# Mutating an antibody Fv against Moraxella ovis HcpC

The target is beta-lactamase HcpC from Moraxella ovis, possibly a single domain of it. Its binding site is mostly helical and mixes amides, tyrosines and charged side chains.

Target sequence: MYYGGHGVRQDYAQATAWYRKAAEPGHADTQFNLGNMYNNGRGVRQDYAQAMAWYKKAYAQGHAKAAYNIGVFHYNGEGVRQNKSTAKEWFGKTCELGNQDGCDEYRKLNQQGY

Starting Fv: VH: QVQLVQSGPEVKKPGASVKVSCKASGYTFTDFMLSWVRQAPGQGLEWLGWINPRSGNTNYAQKFQGRVTMTTDTSTSTASMELRSLRSDDTAVYYCARNMGNQESDYYRQFIRAFDPWGQGTLVTVSS VL: DIQMTQSPVSLSASVGDRVTITCRASQSIFNDLNWYQQKPGRAPKLLIYYASKLHTGGPSRFSGRGSETEFSLTISSLQPEDFATYYCQQAFEYPYTFGQGTKLEIK

A model of the two together, with the target as the first chain:
Amino acid sequence: MYYGGHGVRQDYAQATAWYRKAAEPGHADTQFNLGNMYNNGRGVRQDYAQAMAWYKKAYAQGHAKAAYNIGVFHYNGEGVRQNKSTAKEWFGKTCELGNQDGCDEYRKLNQQGY
Amino acid sequence: QVQLVQSGPEVKKPGASVKVSCKASGYTFTDFMLSWVRQAPGQGLEWLGWINPRSGNTNYAQKFQGRVTMTTDTSTSTASMELRSLRSDDTAVYYCARNMGNQESDYYRQFIRAFDPWGQGTLVTVSS
Amino acid sequence: DIQMTQSPVSLSASVGDRVTITCRASQSIFNDLNWYQQKPGRAPKLLIYYASKLHTGGPSRFSGRGSETEFSLTISSLQPEDFATYYCQQAFEYPYTFGQGTKLEIK
Repeated sequence: MYYGGHGVRQDYAQATAWYRKAAEPGHADTQFNLGNMYNNGRGVRQDYAQAMAWYKKAYAQGHAKAAYNIGVFHYNGEGVRQNKSTAKEWFGKTCELGNQDGCDEYRKLNQQGY
Repeated sequence: QVQLVQSGPEVKKPGASVKVSCKASGYTFTDFMLSWVRQAPGQGLEWLGWINPRSGNTNYAQKFQGRVTMTTDTSTSTASMELRSLRSDDTAVYYCARNMGNQESDYYRQFIRAFDPWGQGTLVTVSS
Repeated sequence: DIQMTQSPVSLSASVGDRVTITCRASQSIFNDLNWYQQKPGRAPKLLIYYASKLHTGGPSRFSGRGSETEFSLTISSLQPEDFATYYCQQAFEYPYTFGQGTKLEIK
């Protein structure tokens, strides 16, 4: 779900509160979107650890883009120590969920010896 | 319109340091990584590394590890690159360039590793 | 480091000609290959990413192809404004590396 009205920080904070309430029942797209809000710092203070936690919840519900973003965090060392072998594992999980971008990144890292 | 505007040219002596700045406008500064690339006179292009303005994380090309420091100031949307212990073969035009991948939420565009746009370049001349 | 070798180093062609520039990687880079155009005294400008994707606003006469180790950039009908140096760049692994450039001169 995208942000509602713009122009003041309180509008983002209210939208974030609504996303948190909706995300707690385990809806994968809502969990992914809350991960995105923590990733970009809109509506909340930017926080990679929180973004990762919400992406993992979305992944547990089969959300491929969430798994892909976790892979990118490990690849770049965002919120976690950089680890390309762990990134490869997450791109593999992305691939298993039918996302071709995950398959491609997995194969590239595999070729590089990770 | 997305722009990267760099500081003016520098003349330095061997052993000195130089700091080149790059001010971004027209986009959310923390949504994109920023790279530095140089071009010696009559030569090709050489990547120095990237910085993520959101985290402050950097990745330097091994050749420059230990001599280069990249920083950002998100309150002014400004990136800086400092190159230390200058040598005559560091004479080049230094560019900042935005990594095209948006790290907001669009996962497949987040990983695009092309450079767009580029700053106008900063000539650094190192001469004794 | 992955070496990128462009061919030819320079060429001259007439307006309206079909021009092809090649780029070879020292190892497979899958499709992680970008093309840039640089005019004298100016910064490089992105033309093609992912080997074949035309960047937004780029002229349709530019196309890229290839994968793994062999890539090409084609201008289907050369225009006077295409006089420039063209660089390929691999984005497969750090450090990102560029070809040595191909200078295209208009006859």

HC and LC mark the antibody's heavy and light chains, and numbering is sequential along each chain shown. All structures and outcomes here are computed, not measured. Each design is made from the template, the best design so far, and compared with it.

## Design 1: HC N to R at position 52

HC N52, in CDR-H2, hydrogen-bonds to target E78. How does arginine fare beside this acid?

Result: Predicted affinity decreases sharply, and no reliable pose emerges. The charges are complementary, so arginine's length may be the problem.

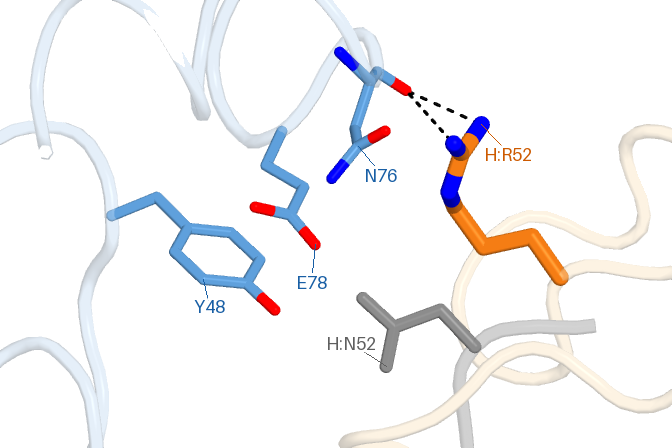
HC N to R at position 52, with the old side chain gray, the new one orange, and target Y48, N76 and E78 blue. Each close-up shows one of several predicted models, with close polar atoms joined by dashes; only those that persist from model to model count as bonds in the text.

## Design 2: HC R to H at position 54, LC E to N at position 93

HC R54 hydrogen-bonds to the target's N39 backbone and lies against its N40, Q46 and Y48. LC E93 grazes target Q112. What do histidine and asparagine do here?

Result: Predicted binding is much weaker, with no dependable placement. Histidine may lack arginine's reach, though the two mutations are not separated.

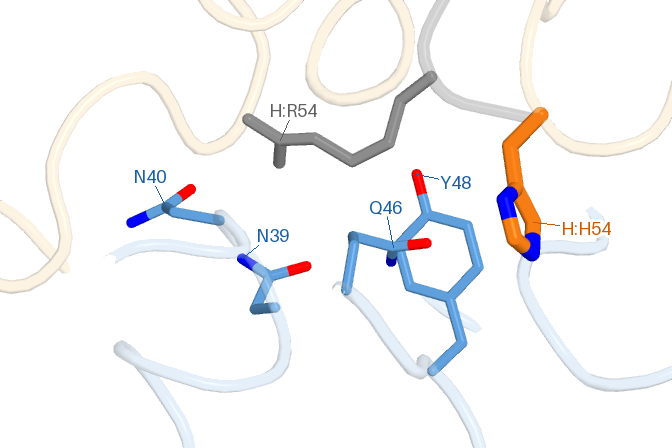
HC R to H at position 54, with target N39, N40, Q46 and Y48.

## Design 3: HC F to Y at position 111, LC F to Y at position 92

HC F111 rests against target V72, Y75, F91 and E105, and LC F92 against target K108 and Q112. What if both rings gain a hydroxyl?

Result: The design is predicted to bind far more weakly, and its contacts are uncertain. Either hydroxyl could crowd its neighbours or be buried without a partner.

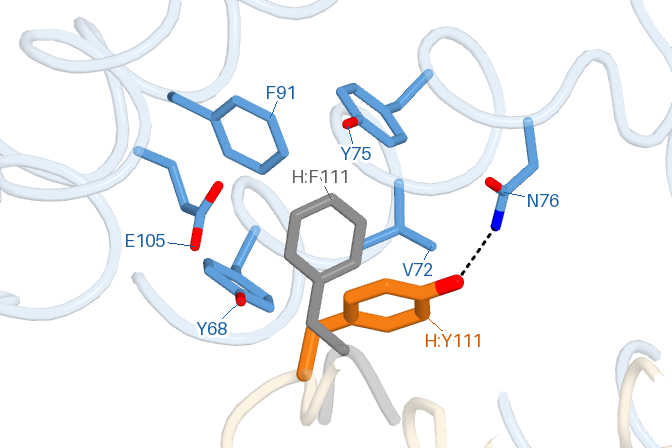
HC F to Y at position 111, with target V72, Y75, F91 and E105.

## Design 4: HC S to E at position 55, LC F to Y at position 92

HC S55 touches target Y48 and hydrogen-bonds to target E78. LC F92, besides its ring contacts, bonds through its backbone to target Q112. How do glutamate and tyrosine compare?

Result: Predicted affinity decreases greatly, leaving the pose unresolved. Glutamate plausibly repels target E78, but the LC tyrosine, shared with design 3, may also contribute.

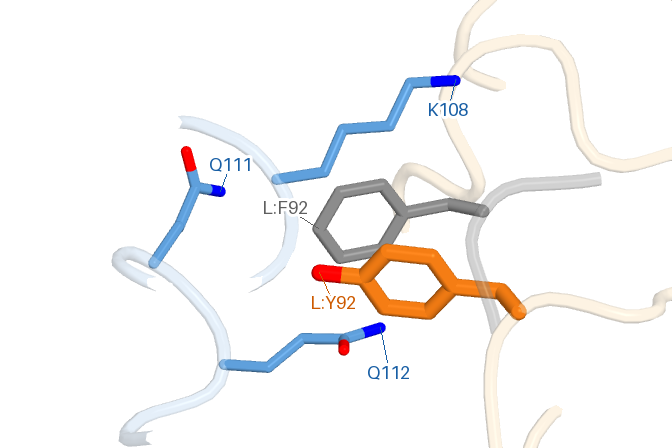
LC F to Y at position 92, with target K108, Q111 and Q112.

## Design 5: HC Q to L at position 103, HC E to H at position 104

In CDR-H3, the HC Q103 backbone hydrogen-bonds to target N39, while HC E104 touches target N40 and forms a salt bridge with target R42. What follows from leucine and histidine?

Result: Predicted binding is far weaker, without a trustworthy pose. Losing the acid opposite target R42 is one possible cause, and leucine's share is unknown.

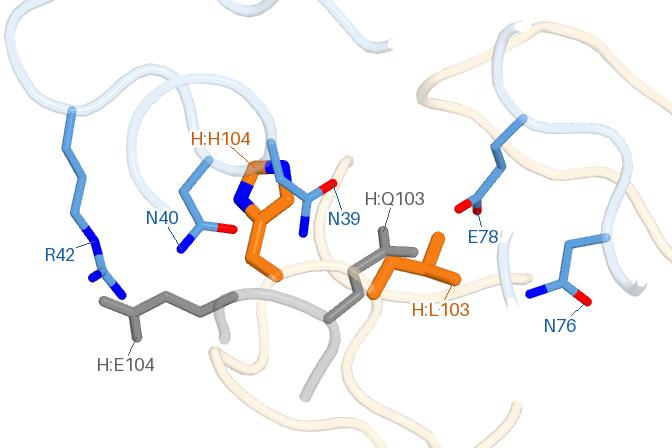
HC Q to L at position 103 and E to H at position 104, with target N39, N40 and R42.

## Design 6: HC Y to R at position 107

HC Y107 lies against target K65 and Y68. What happens when arginine replaces the ring?

Result: This mutation alone brings a large decrease in predicted affinity. The pose is unclear, but lost aromatic packing and a positive charge near target K65 are likely reasons.

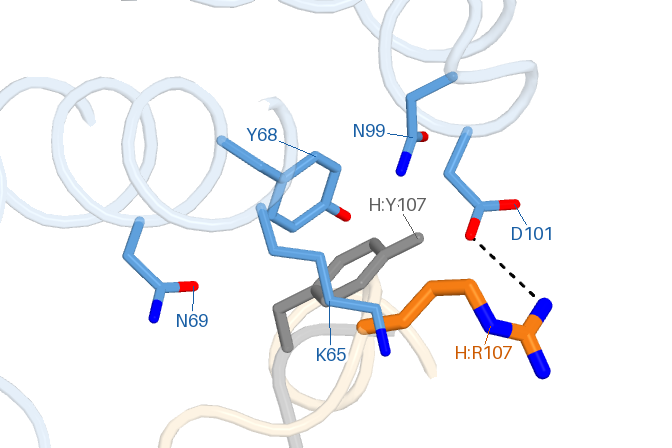
HC Y to R at position 107, with target K65, Y68, N99 and D101.

## Design 7: HC N to D at position 52, LC S to F at position 28

HC N52 hydrogen-bonds to target E78, and the LC S28 backbone to target Q111. How do aspartate and phenylalanine fare?

Result: The Fv is predicted to bind much more weakly and cannot be placed reliably. Aspartate may repel target E78. With design 1, this suggests HC position 52 suits a compact, neutral donor, although the LC mutation clouds the comparison.

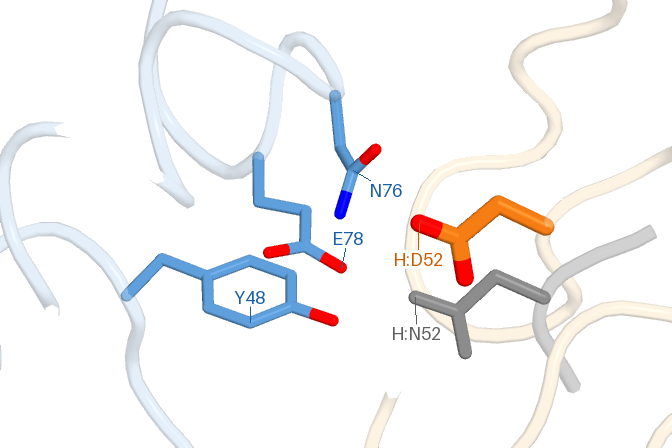
HC N to D at position 52, with target Y48, N76 and E78.

## Design 8: HC M to Y at position 33

HC M33, in CDR-H1, sits against target N76. What does tyrosine change?

Result: Predicted affinity increases, and this design becomes the template. HC Y33 keeps the packing and adds hydrogen bonds to target N76 and E78, so its hydroxyl probably suits this polar patch better than methionine does. The gain comes despite losing the salt bridge between HC R113 and target E105.

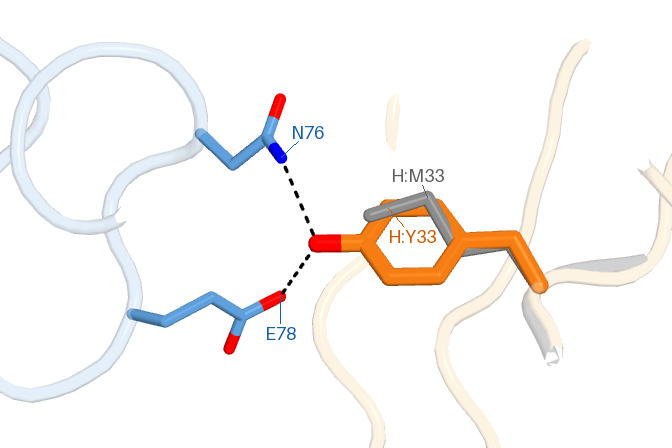
HC M to Y at position 33, with target N76 and E78.

## Design 9: HC R to D at position 54, HC F to I at position 111

HC R54 spans target N39, N40, Q46 and Y48, while HC F111 meets target V72, Y75, F91 and E105. What is the effect of aspartate and isoleucine?

Result: Predicted binding is much weaker, and the geometry is uncertain. Both replacements are shorter and may leave these surfaces uncovered, but neither is tested alone.

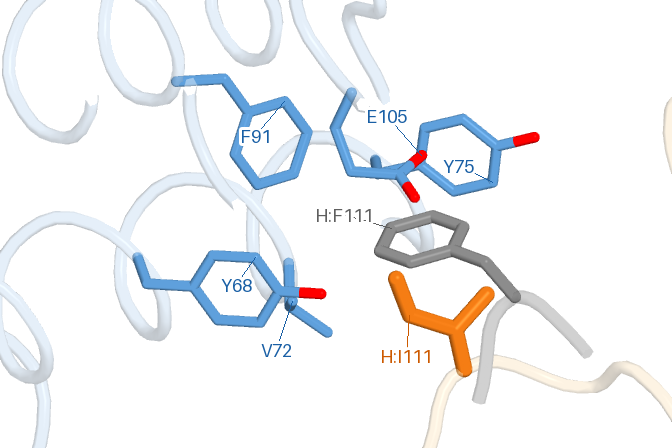
HC F to I at position 111, laid onto the template's pose, with target V72, Y75, F91 and E105.

## Design 10: HC D to M at position 31, LC D to Q at position 32

HC D31 forms a salt bridge with target R42, as LC D32 does with target K108. How do neutral methionine and glutamine compare?

Result: Predicted affinity decreases steeply, with no credible pose. At least one of these charge pairs probably matters.

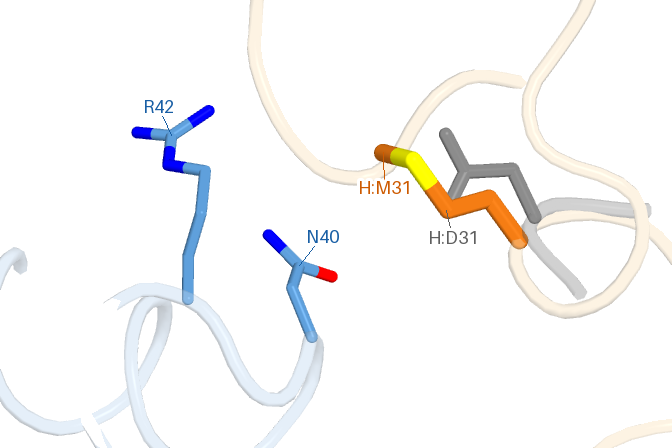
HC D to M at position 31, with target N40 and R42.

## Design 11: HC R to E at position 113, LC F to M at position 92

In this template, HC R113 only brushes target Y75, and LC F92 contacts target K108 and Q112. What do glutamate and methionine bring?

Result: The design is predicted to bind far more weakly, its placement unresolved. Glutamate might repel target E105, or methionine might pack less well than the ring.

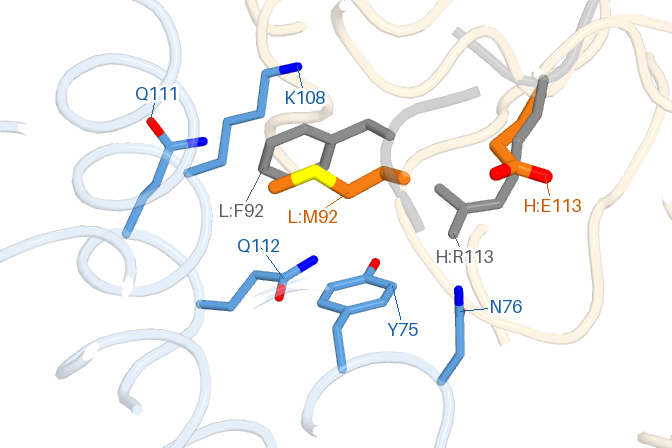
HC R to E at position 113 and LC F to M at position 92, with target Y75, K108 and Q112.

## Design 12: HC N to R at position 52

With HC Y33 present, HC N52 hydrogen-bonds to target Y48 and E78. How does arginine fare in this setting?

Result: Predicted binding is again far weaker, with no reliable pose. The small amide still appears to fit better.

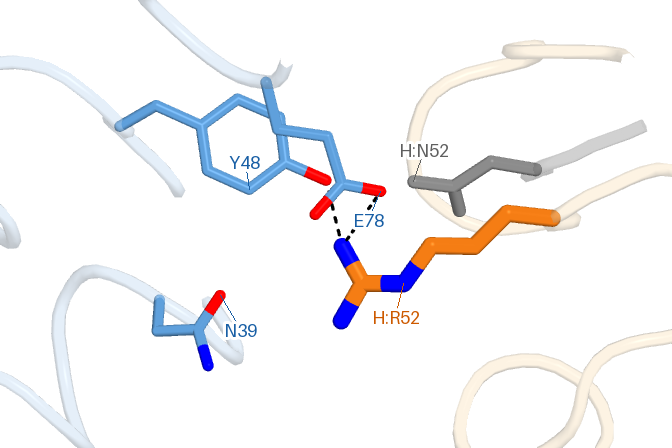
HC N to R at position 52, with target N39, Y48 and E78.

## Design 13: HC D to G at position 106, HC R to Y at position 109

Neither HC D106 nor HC R109, both in CDR-H3, touches the target consistently. What happens with glycine and tyrosine?

Result: The design is predicted to bind more tightly, and both mutations join the template. HC G106 lightly touches target N39, N69 and V72, and the HC Y109 backbone hydrogen-bonds to target Y68.

The backbones of HC E104 and S105 gain hydrogen bonds to target N40 and Y55, respectively. HC S55 gains packing against target Y48, while HC Y108 loses its packing against target Y68. Because the new bonds use the backbone, the loop may be settling closer, perhaps helped by glycine's flexibility. Neither mutation can be credited alone.

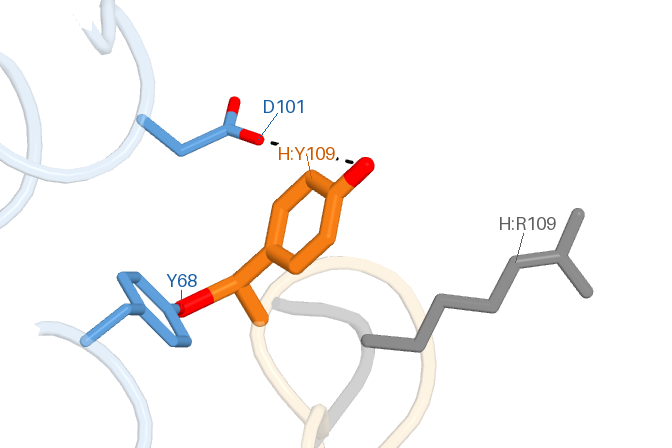
HC R to Y at position 109, with target Y68 and D101.

## Design 14: HC N to R at position 52

HC N52 still bonds to target Y48 and E78. What does arginine do alongside the altered CDR-H3?

Result: Predicted affinity decreases greatly. HC R52 forms a salt bridge with target E78 and hydrogen-bonds to target N39 and Y48, but the pose shifts. HC S55, N57 and Q103 lose hydrogen bonds to target E78, N76 and N39, respectively, although HC Y107 and Y108 gain packing. Accommodating the long side chain seems to cost more than its new contacts return.

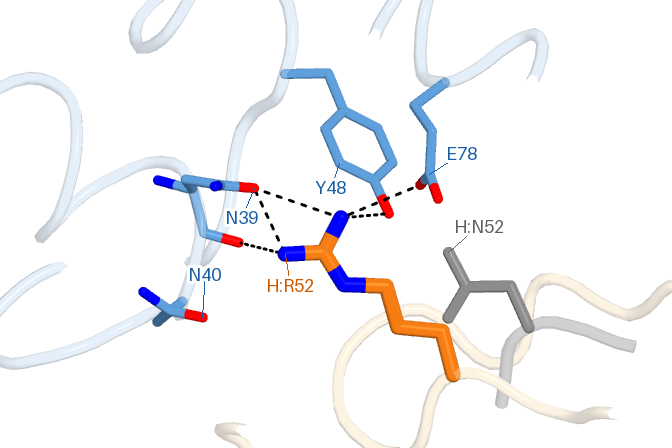
HC N to R at position 52, with target N39, N40, Y48 and E78.

## The final design

Design 13 is the best overall, carrying HC M to Y at position 33, D to G at position 106 and R to Y at position 109. Its predicted binding is much stronger than the starting Fv's, and its interface is modelled with moderate confidence.

Final Fv: VH: QVQLVQSGPEVKKPGASVKVSCKASGYTFTDFYLSWVRQAPGQGLEWLGWINPRSGNTNYAQKFQGRVTMTTDTSTSTASMELRSLRSDDTAVYYCARNMGNQESGYYYQFIRAFDPWGQGTLVTVSS VL: DIQMTQSPVSLSASVGDRVTITCRASQSIFNDLNWYQQKPGRAPKLLIYYASKLHTGGPSRFSGRGSETEFSLTISSLQPEDFATYYCQQAFEYPYTFGQGTKLEIK

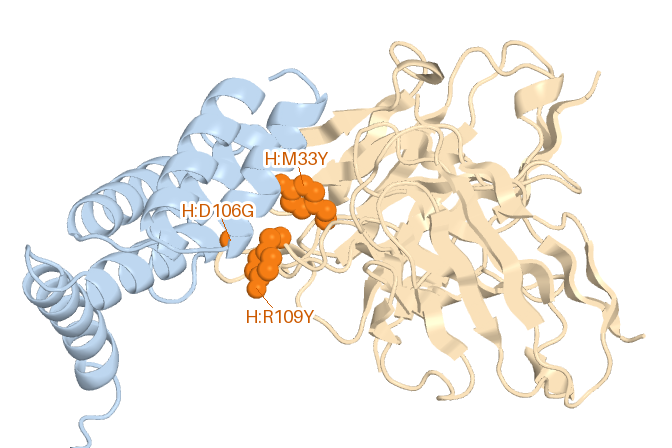
The final complex, with the target pale blue, the binder pale orange and side chains that differ from the start as orange spheres.

## What this target wants from a binder

Around target Y48, N76 and E78, the predictions favor neutral hydrogen-bonding side chains: tyrosine at HC 33 and compact HC N52, S55 and N57. They also favor aromatic HC Y107 against target K65 and Y68, and the HC G106 and Y109 pair in CDR-H3.

Paired mutations give less certain support for acids at HC 31 and 104 facing target R42, an acid at LC 32 facing target K108, a long arginine at HC 54 and phenylalanine at LC 92. The same caution applies to HC R113, which again pairs with target E105 in the final model, and to HC F111, which is no longer among the main contacts.

The predictions most clearly disfavor arginine at HC 52 or 107. They also suggest avoiding acids beside target E78 and keeping the charges that face target R42 and K108.